# A Minibinder Against a ToxN/AbiQ Family Toxin

We start with a helical minibinder of 88 residues that sets two of its helices and two loops against a ToxN/AbiQ family toxin, from a type III toxin-antitoxin system of Bacillota. The structures are models, so every effect on binding is a prediction, not a measurement.

Here is the target: MNLPQNDYQILRLTEHFYNAYPDPPYREVLKKNQRAYNCLLFQTHYDFFICIPYRTEIHHPYAFHFSKTKRSKAHKSGLDYSKIIIITKTNYLDSTDAIVDKDEYNETMINLERIKKDALYYVEEYMECMNGKRKLHKKMFDRKYGFSTLQYFHKELGIEGLKQT

And here is the starting binder: MTLEEVAERLAELVKEDDVDIREWVRLLRRGGRLVKRDPEEAERLIRENKNPVVVFNLEVLVAVAKGRGNPFQFHVLGKRLDAEERAR

The two are predicted to dock like this:
Amino acid sequence: MNLPQNDYQILRLTEHFYNAYPDPPYREVLKKNQRAYNCLLFQTHYDFFICIPYRTEIHHPYAFHFSKTKRSKAHKSGLDYSKIIIITKTNYLDSTDAIVDKDEYNETMINLERIKKDALYYVEEYMECMNGKRKLHKKMFDRKYGFSTLQYFHKELGIEGLKQT
Amino acid sequence: MTLEEVAERLAELVKEDDVDIREWVRLLRRGGRLVKRDPEEAERLIRENKNPVVVFNLEVLVAVAKGRGNPFQFHVLGKRLDAEERAR
């Protein structure tokens, strides 16, 4: 049996996931079922997957913006931290390879440590705001997290019933 | 839990249609630590255990102990192996 050699995988989400997170009310969940996600697990100490979508038209700073790819100049492409999905069920992940442009894949791999660090910071800052370890000014919090998918994953993040006061 | 019990539990989990990733990851981390503490026991179990799905999961735990792994792919591969063994 040939075992995987890295702790990182680009995956799609399944119809089971999309059926569990319909719009309404999960408006901020990206809805294209072929969309690729950069999924982190053993790169963190958490026991859930942090799945970061590849997308275009990212007009905010809470993302890793590609700079050296065909789509980056014309279409503002990147990995959008504000649309992170937290996965704790194996049937929400598609074992079929996701399709990502070669240049985007290469820029992802070159910058993987920065992407990991920034994605973790985005998720951990949110969790710390919810559990009282950190306080952001209300306007700042609303700007950074008001359109974030993280609001839908409180159970998975272990912050159920919490909110920044 | 012993190392063998962890591998047996992982072998049970690959039969399920849906697995809690939290349980899966916690077992992988625990088993990896157990392999680090006693790598000779891991080698012995791989040689001696007669259940190919349990042996596969022991090999997964050795990989985890070395700081390597893709926990979702380990699950996918284990599920495929279990299905193949049941079809024989």

I always identify target residues as such; the rest belong to the binder. The loop carrying D18 and V19 meets target K89, T90 and N91. Helix 2 follows, with I21 against target F49 and I87, V25 and L28 against target L41 and F42, and R22, R26 and R29 along the loop bearing target D47. In another loop, N70 reaches target N6 and Q9, while helix 5 lays F72 against target L11 and L93.

Each variant is made from the current lead and compared with it, beginning with this design.

## Helix 2 and the loops

We begin in helix 2 with I21N+R26L, a poorer predicted binder. N21 keeps the backbone hydrogen bond with target T88 and adds a bond to the backbone of target I87, but gives up isoleucine's contacts with target K89 and T90. L26 loses the salt bridge to target D47, and D18 loses its bonds to the target backbone. Either swap could be responsible.

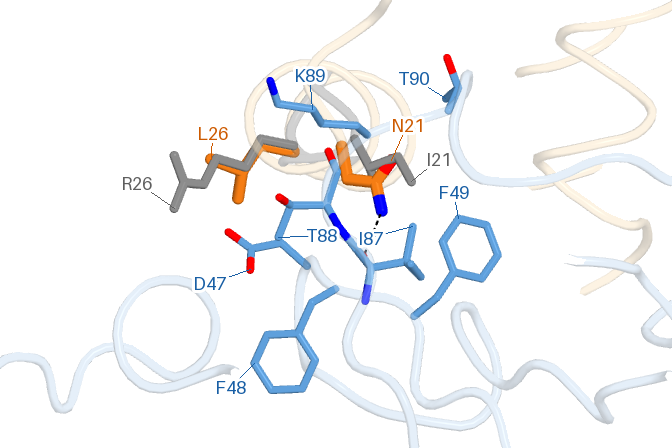
I21N+R26L near target D47, F49 and I87 to T90, with old side chains gray, new ones orange and target residues blue. Only one of the repeated predictions is pictured each time, with dashes for its possible hydrogen bonds; the text goes by what most predictions agree on, which may be fewer bonds.

With R22V+R26M, in the same helix, the modelled interface deteriorates sharply. In the current lead, R22 touches target D47 and bonds to the backbone of target E156, while R26 supplies the salt bridge. The variant cannot be placed reliably, so we can only infer that removing two positive charges beside an aspartate is costly.

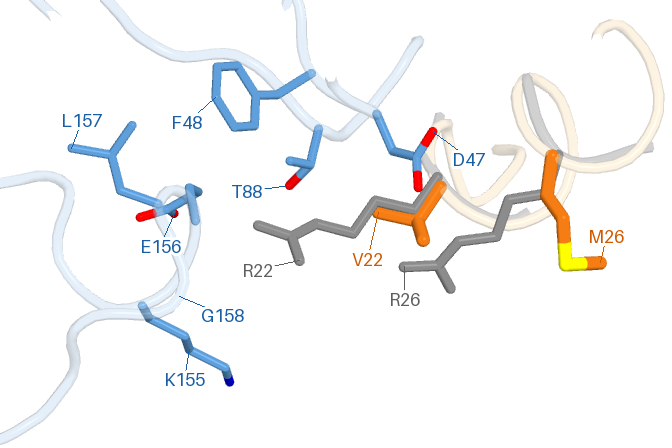
R22V+R26M with target D47, T88 and E156.

N70L, in the loop before helix 5, is expected to hurt. Asparagine hydrogen-bonds to target Q9, and its backbone pairs with that of target N6. Leucine, whose side chain cannot hydrogen-bond, loses both links and rests against target F42. The new hydrophobic contact apparently does not repay the loss.

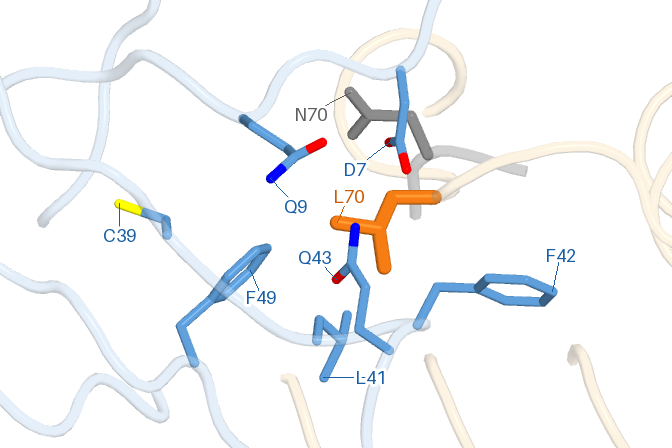
N70L among target Q9, L41 and F42.

V19Q, in the loop before helix 2, gives a far poorer predicted binder. Valine nestles against target T90 while its backbone hydrogen-bonds to that residue. The variant has no dependable docked arrangement; perhaps a long, flexible glutamine cannot support the loop as compact valine does. The starting design remains the current lead.

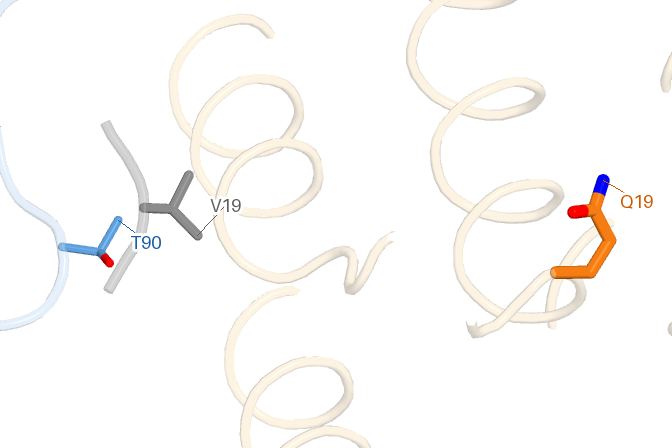
V19Q beside target T90, with the variant laid onto the earlier design's pose.

## Helix 5 and its surroundings

E59K+F72W, in helices 4 and 5, is predicted to stabilize the complex. E59 only grazes target L3, and K59 has no lasting partner. W72 keeps phenylalanine's contacts with target L11, L93 and S95, lets go of target D94, and extends to target Q9, F49 and T90. W24 also picks up target L41. The broader ring is the likelier explanation, though the swaps are not separated here. Both go forward into the current lead.

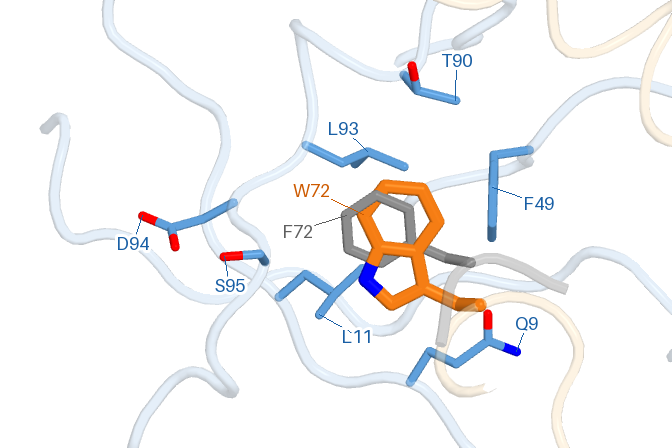
F72W among target Q9, L11, F49, T90 and L93.

E8R+R68M, in helix 1 and the loop before helix 5, leaves predicted binding about the same. Neither position holds on to the target, before or after. Elsewhere, W24 gains target F49 and N70 fits less closely against target Q9. Neither swap is kept.

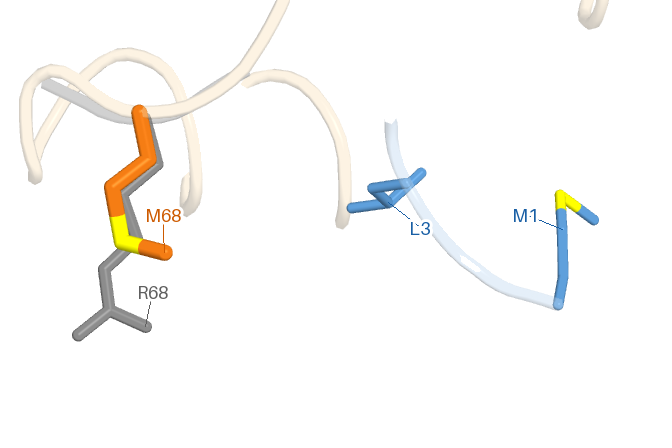
R68M with target M1 and L3.

With H75Y, in helix 5, the modelled interface improves. Histidine simply leans on target T90, whereas tyrosine keeps that contact and adds a hydrogen bond. A ring tipped with a hydroxyl plausibly suits threonine, which has both polar and nonpolar parts. N70 also gains a bond to the backbone of target N6, although V64 leaves target F42. H75Y joins the current lead.

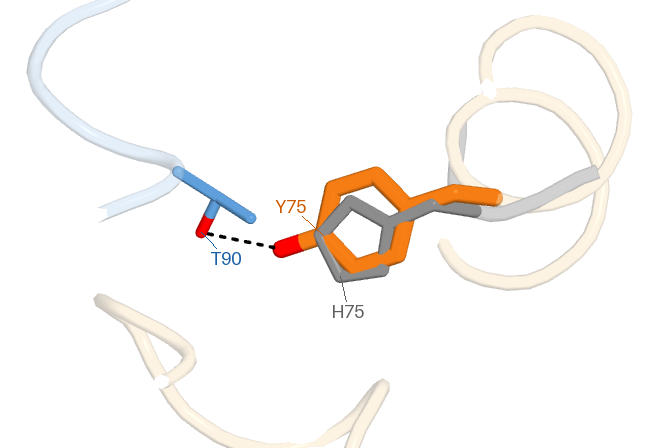
H75Y beside target T90.

## The surface around target L41 and F49

Back in helix 2, V25N is predicted to destabilize the complex. Valine lies against target L41 and D47. Asparagine hydrogen-bonds to target D47 and touches target L3, but both it and W24 lose target L41. R29 gains a salt bridge to target D47 while losing its bond to target Y46. It seems that new polar links cannot replace the hydrophobic cover here.

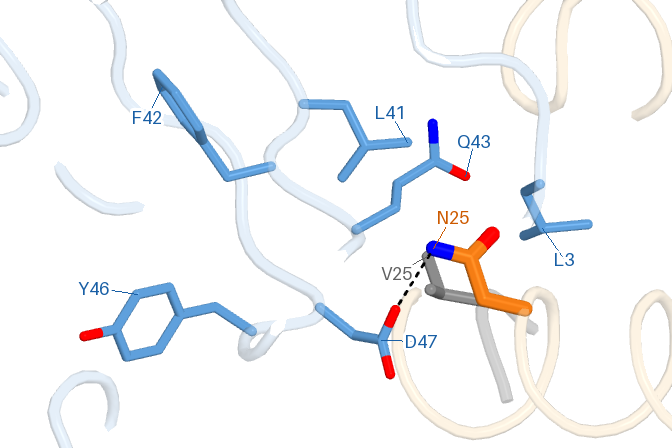
V25N among target L3, L41 and D47.

P71A, at the start of helix 5, is expected to make little difference. Proline touches target F42 in the current lead, and alanine touches both target L41 and F42. Meanwhile, I21 takes over from W24 against target L41. Either small side chain appears adequate, and we keep proline.

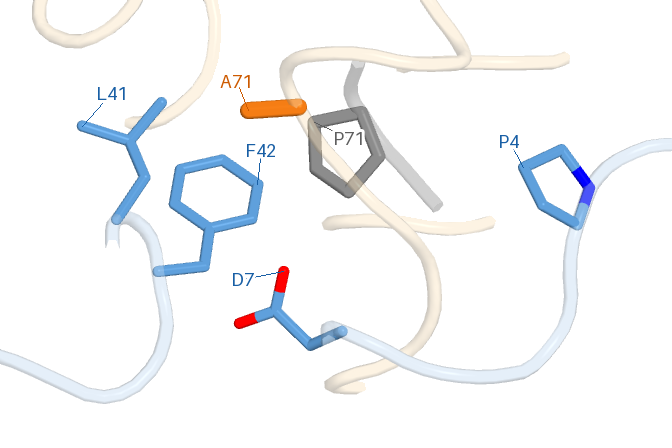
P71A near target L41 and F42.

One position along, W72L is expected to hurt severely. Tryptophan spans target Q9, L11, F49, T90 and L93, and with leucine the binder finds no convincing placement. Leucine is hydrophobic too, so the site probably calls for the breadth of an aromatic ring, which phenylalanine also offers in smaller measure.

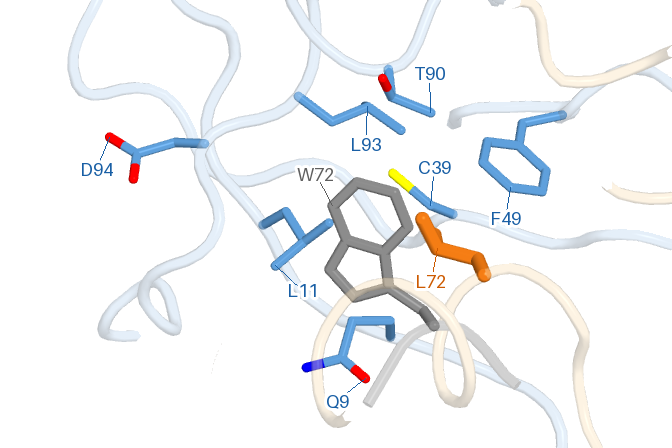
W72L with target Q9, L11, F49, T90 and L93.

## Charged positions and their neighbors

With D18N, in the loop before helix 2, predicted binding is essentially unchanged. Asparagine gives up the salt bridge to target K89 but still bonds to the backbone of target T90 and N91. That suggests the charge itself is dispensable. D18 stays in the current lead.

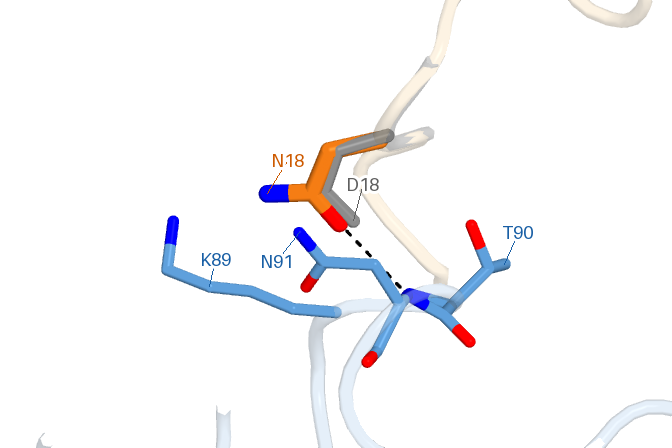
D18N beside target K89, T90 and N91.

P71A+E85M, at opposite ends of helix 5, is a poorer predicted binder. Where proline meets target F42, alanine now only brushes target L41, which W24 loses. Position 85 has no stable target contact in either form. Since P71A alone is neutral, suspicion falls on E85M or the combination, but the contacts do not reveal how E85M would act.

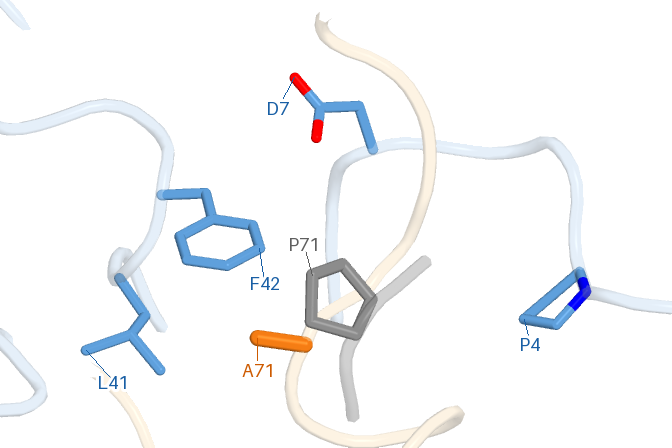
P71A, from P71A+E85M, near target L41 and F42.

R26A+R29E, in helix 2, is predicted to destabilize the complex. Alanine removes the salt bridge to target D47. Glutamate loses arginine's bonds to the backbone of target T44 and Y46, and brings a negative charge close to that same aspartate. W24 and V25 also slip off target L41. Lost attraction and added repulsion may both contribute.

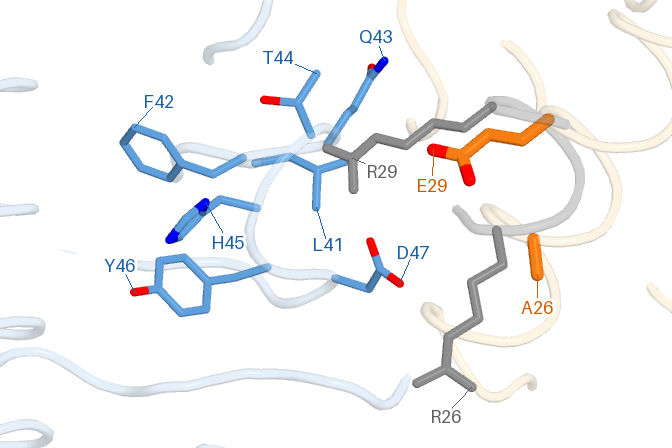
R26A+R29E along target L41 to D47.

With D17Y+I21Q, in helix 2 and the loop before it, the modelled interface deteriorates greatly. D17 only skims target N91, whereas I21 fits against target F49 and the stretch from target I87 to T90. No trustworthy placement emerges for the variant. Losing isoleucine is the likelier cause, consistent with I21N+R26L, but neither variant changes it alone.

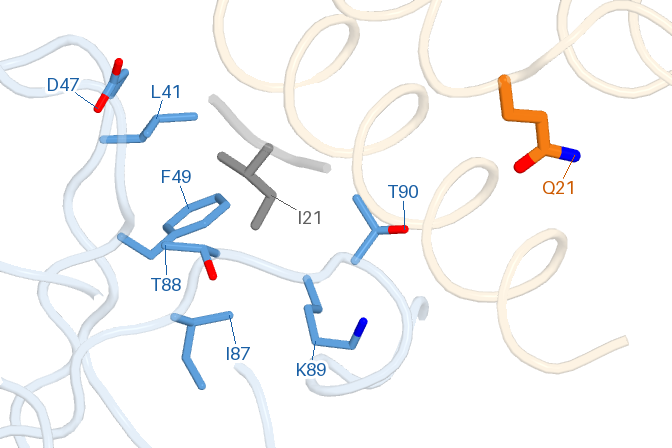
I21Q near target F49 and I87 to T90, with the variant laid onto the earlier design's pose.

A83K, far along helix 5, is expected neither to help nor to hurt. Alanine and lysine alike make no sustained contact with the target, which presumably explains the indifference. The swap is not carried forward.

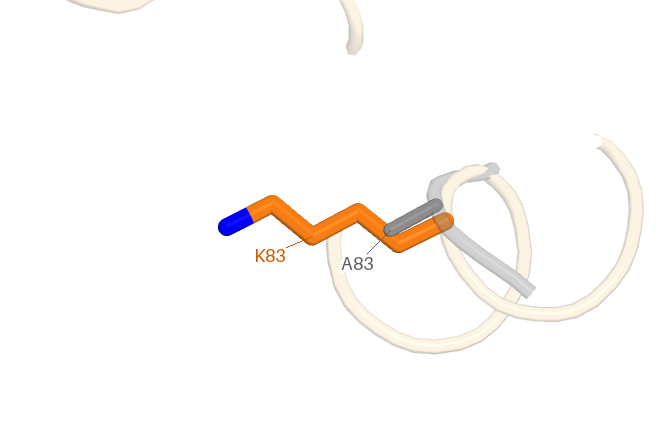
A83K, with no target residue close enough to be drawn.

V25Y+R29M, in helix 2, makes a poorer predicted binder. Tyrosine retains valine's contacts with target L41 and D47 and adds target F42. Methionine also settles against target F42, but cannot make arginine's bonds to the backbone of target T44 and Y46. Those lost bonds may outweigh the added contact, or tyrosine may be too bulky. The current lead stands.

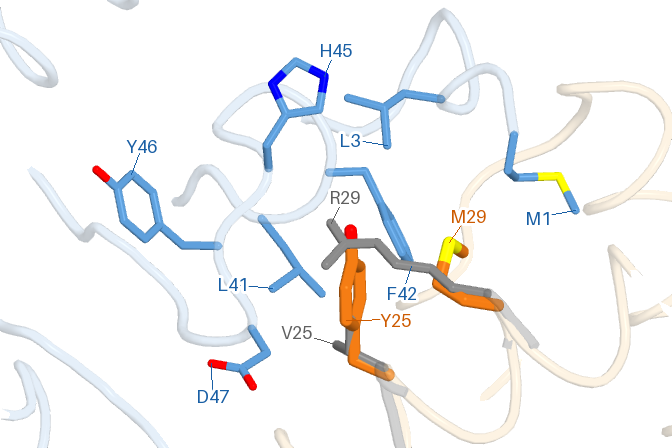
V25Y+R29M among target L41, F42, Y46 and D47.

## The whole interface

The best design overall carries E59K+F72W+H75Y. It is a far better predicted binder than the start, and its interface is modelled with confidence.

Here is its sequence: MTLEEVAERLAELVKEDDVDIREWVRLLRRGGRLVKRDPEEAERLIRENKNPVVVFNLKVLVAVAKGRGNPWQFYVLGKRLDAEERAR

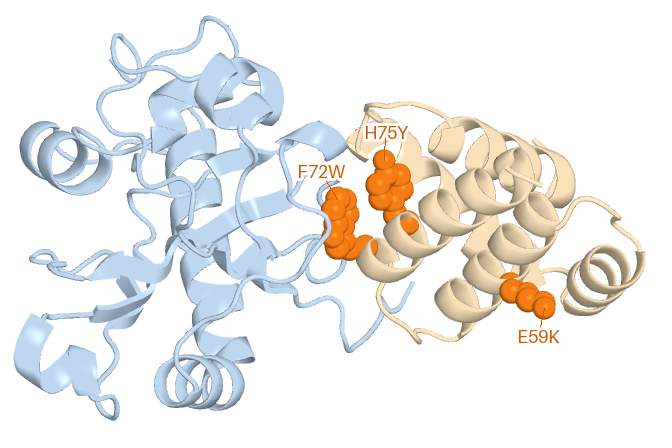
The final complex, with the target pale blue, the binder pale orange and the side chains changed by E59K+F72W+H75Y as orange spheres.

## What this target wants

The predictions favor aromatic side chains on helix 5: a broad ring at 72, with tryptophan covering target L11, F49 and L93, and tyrosine at 75 to hydrogen-bond with target T90. They favor compact valines at 19 and 25, against target T90 and L41 respectively, and asparagine at 70 for target N6 and Q9. At 18, either aspartate or asparagine can bond to the target backbone.

On the less direct evidence of paired swaps, they also favor isoleucine at 21 and arginines at 22, 26 and 29 around target D47 and its loop. Positions 8, 68 and 83 appear tolerant of the swaps tried.

The changes to avoid, by these predictions, are polar amides at 19, 25 and probably 21, leucine at 70 or 72, and stripping or reversing the positive charge that faces target D47.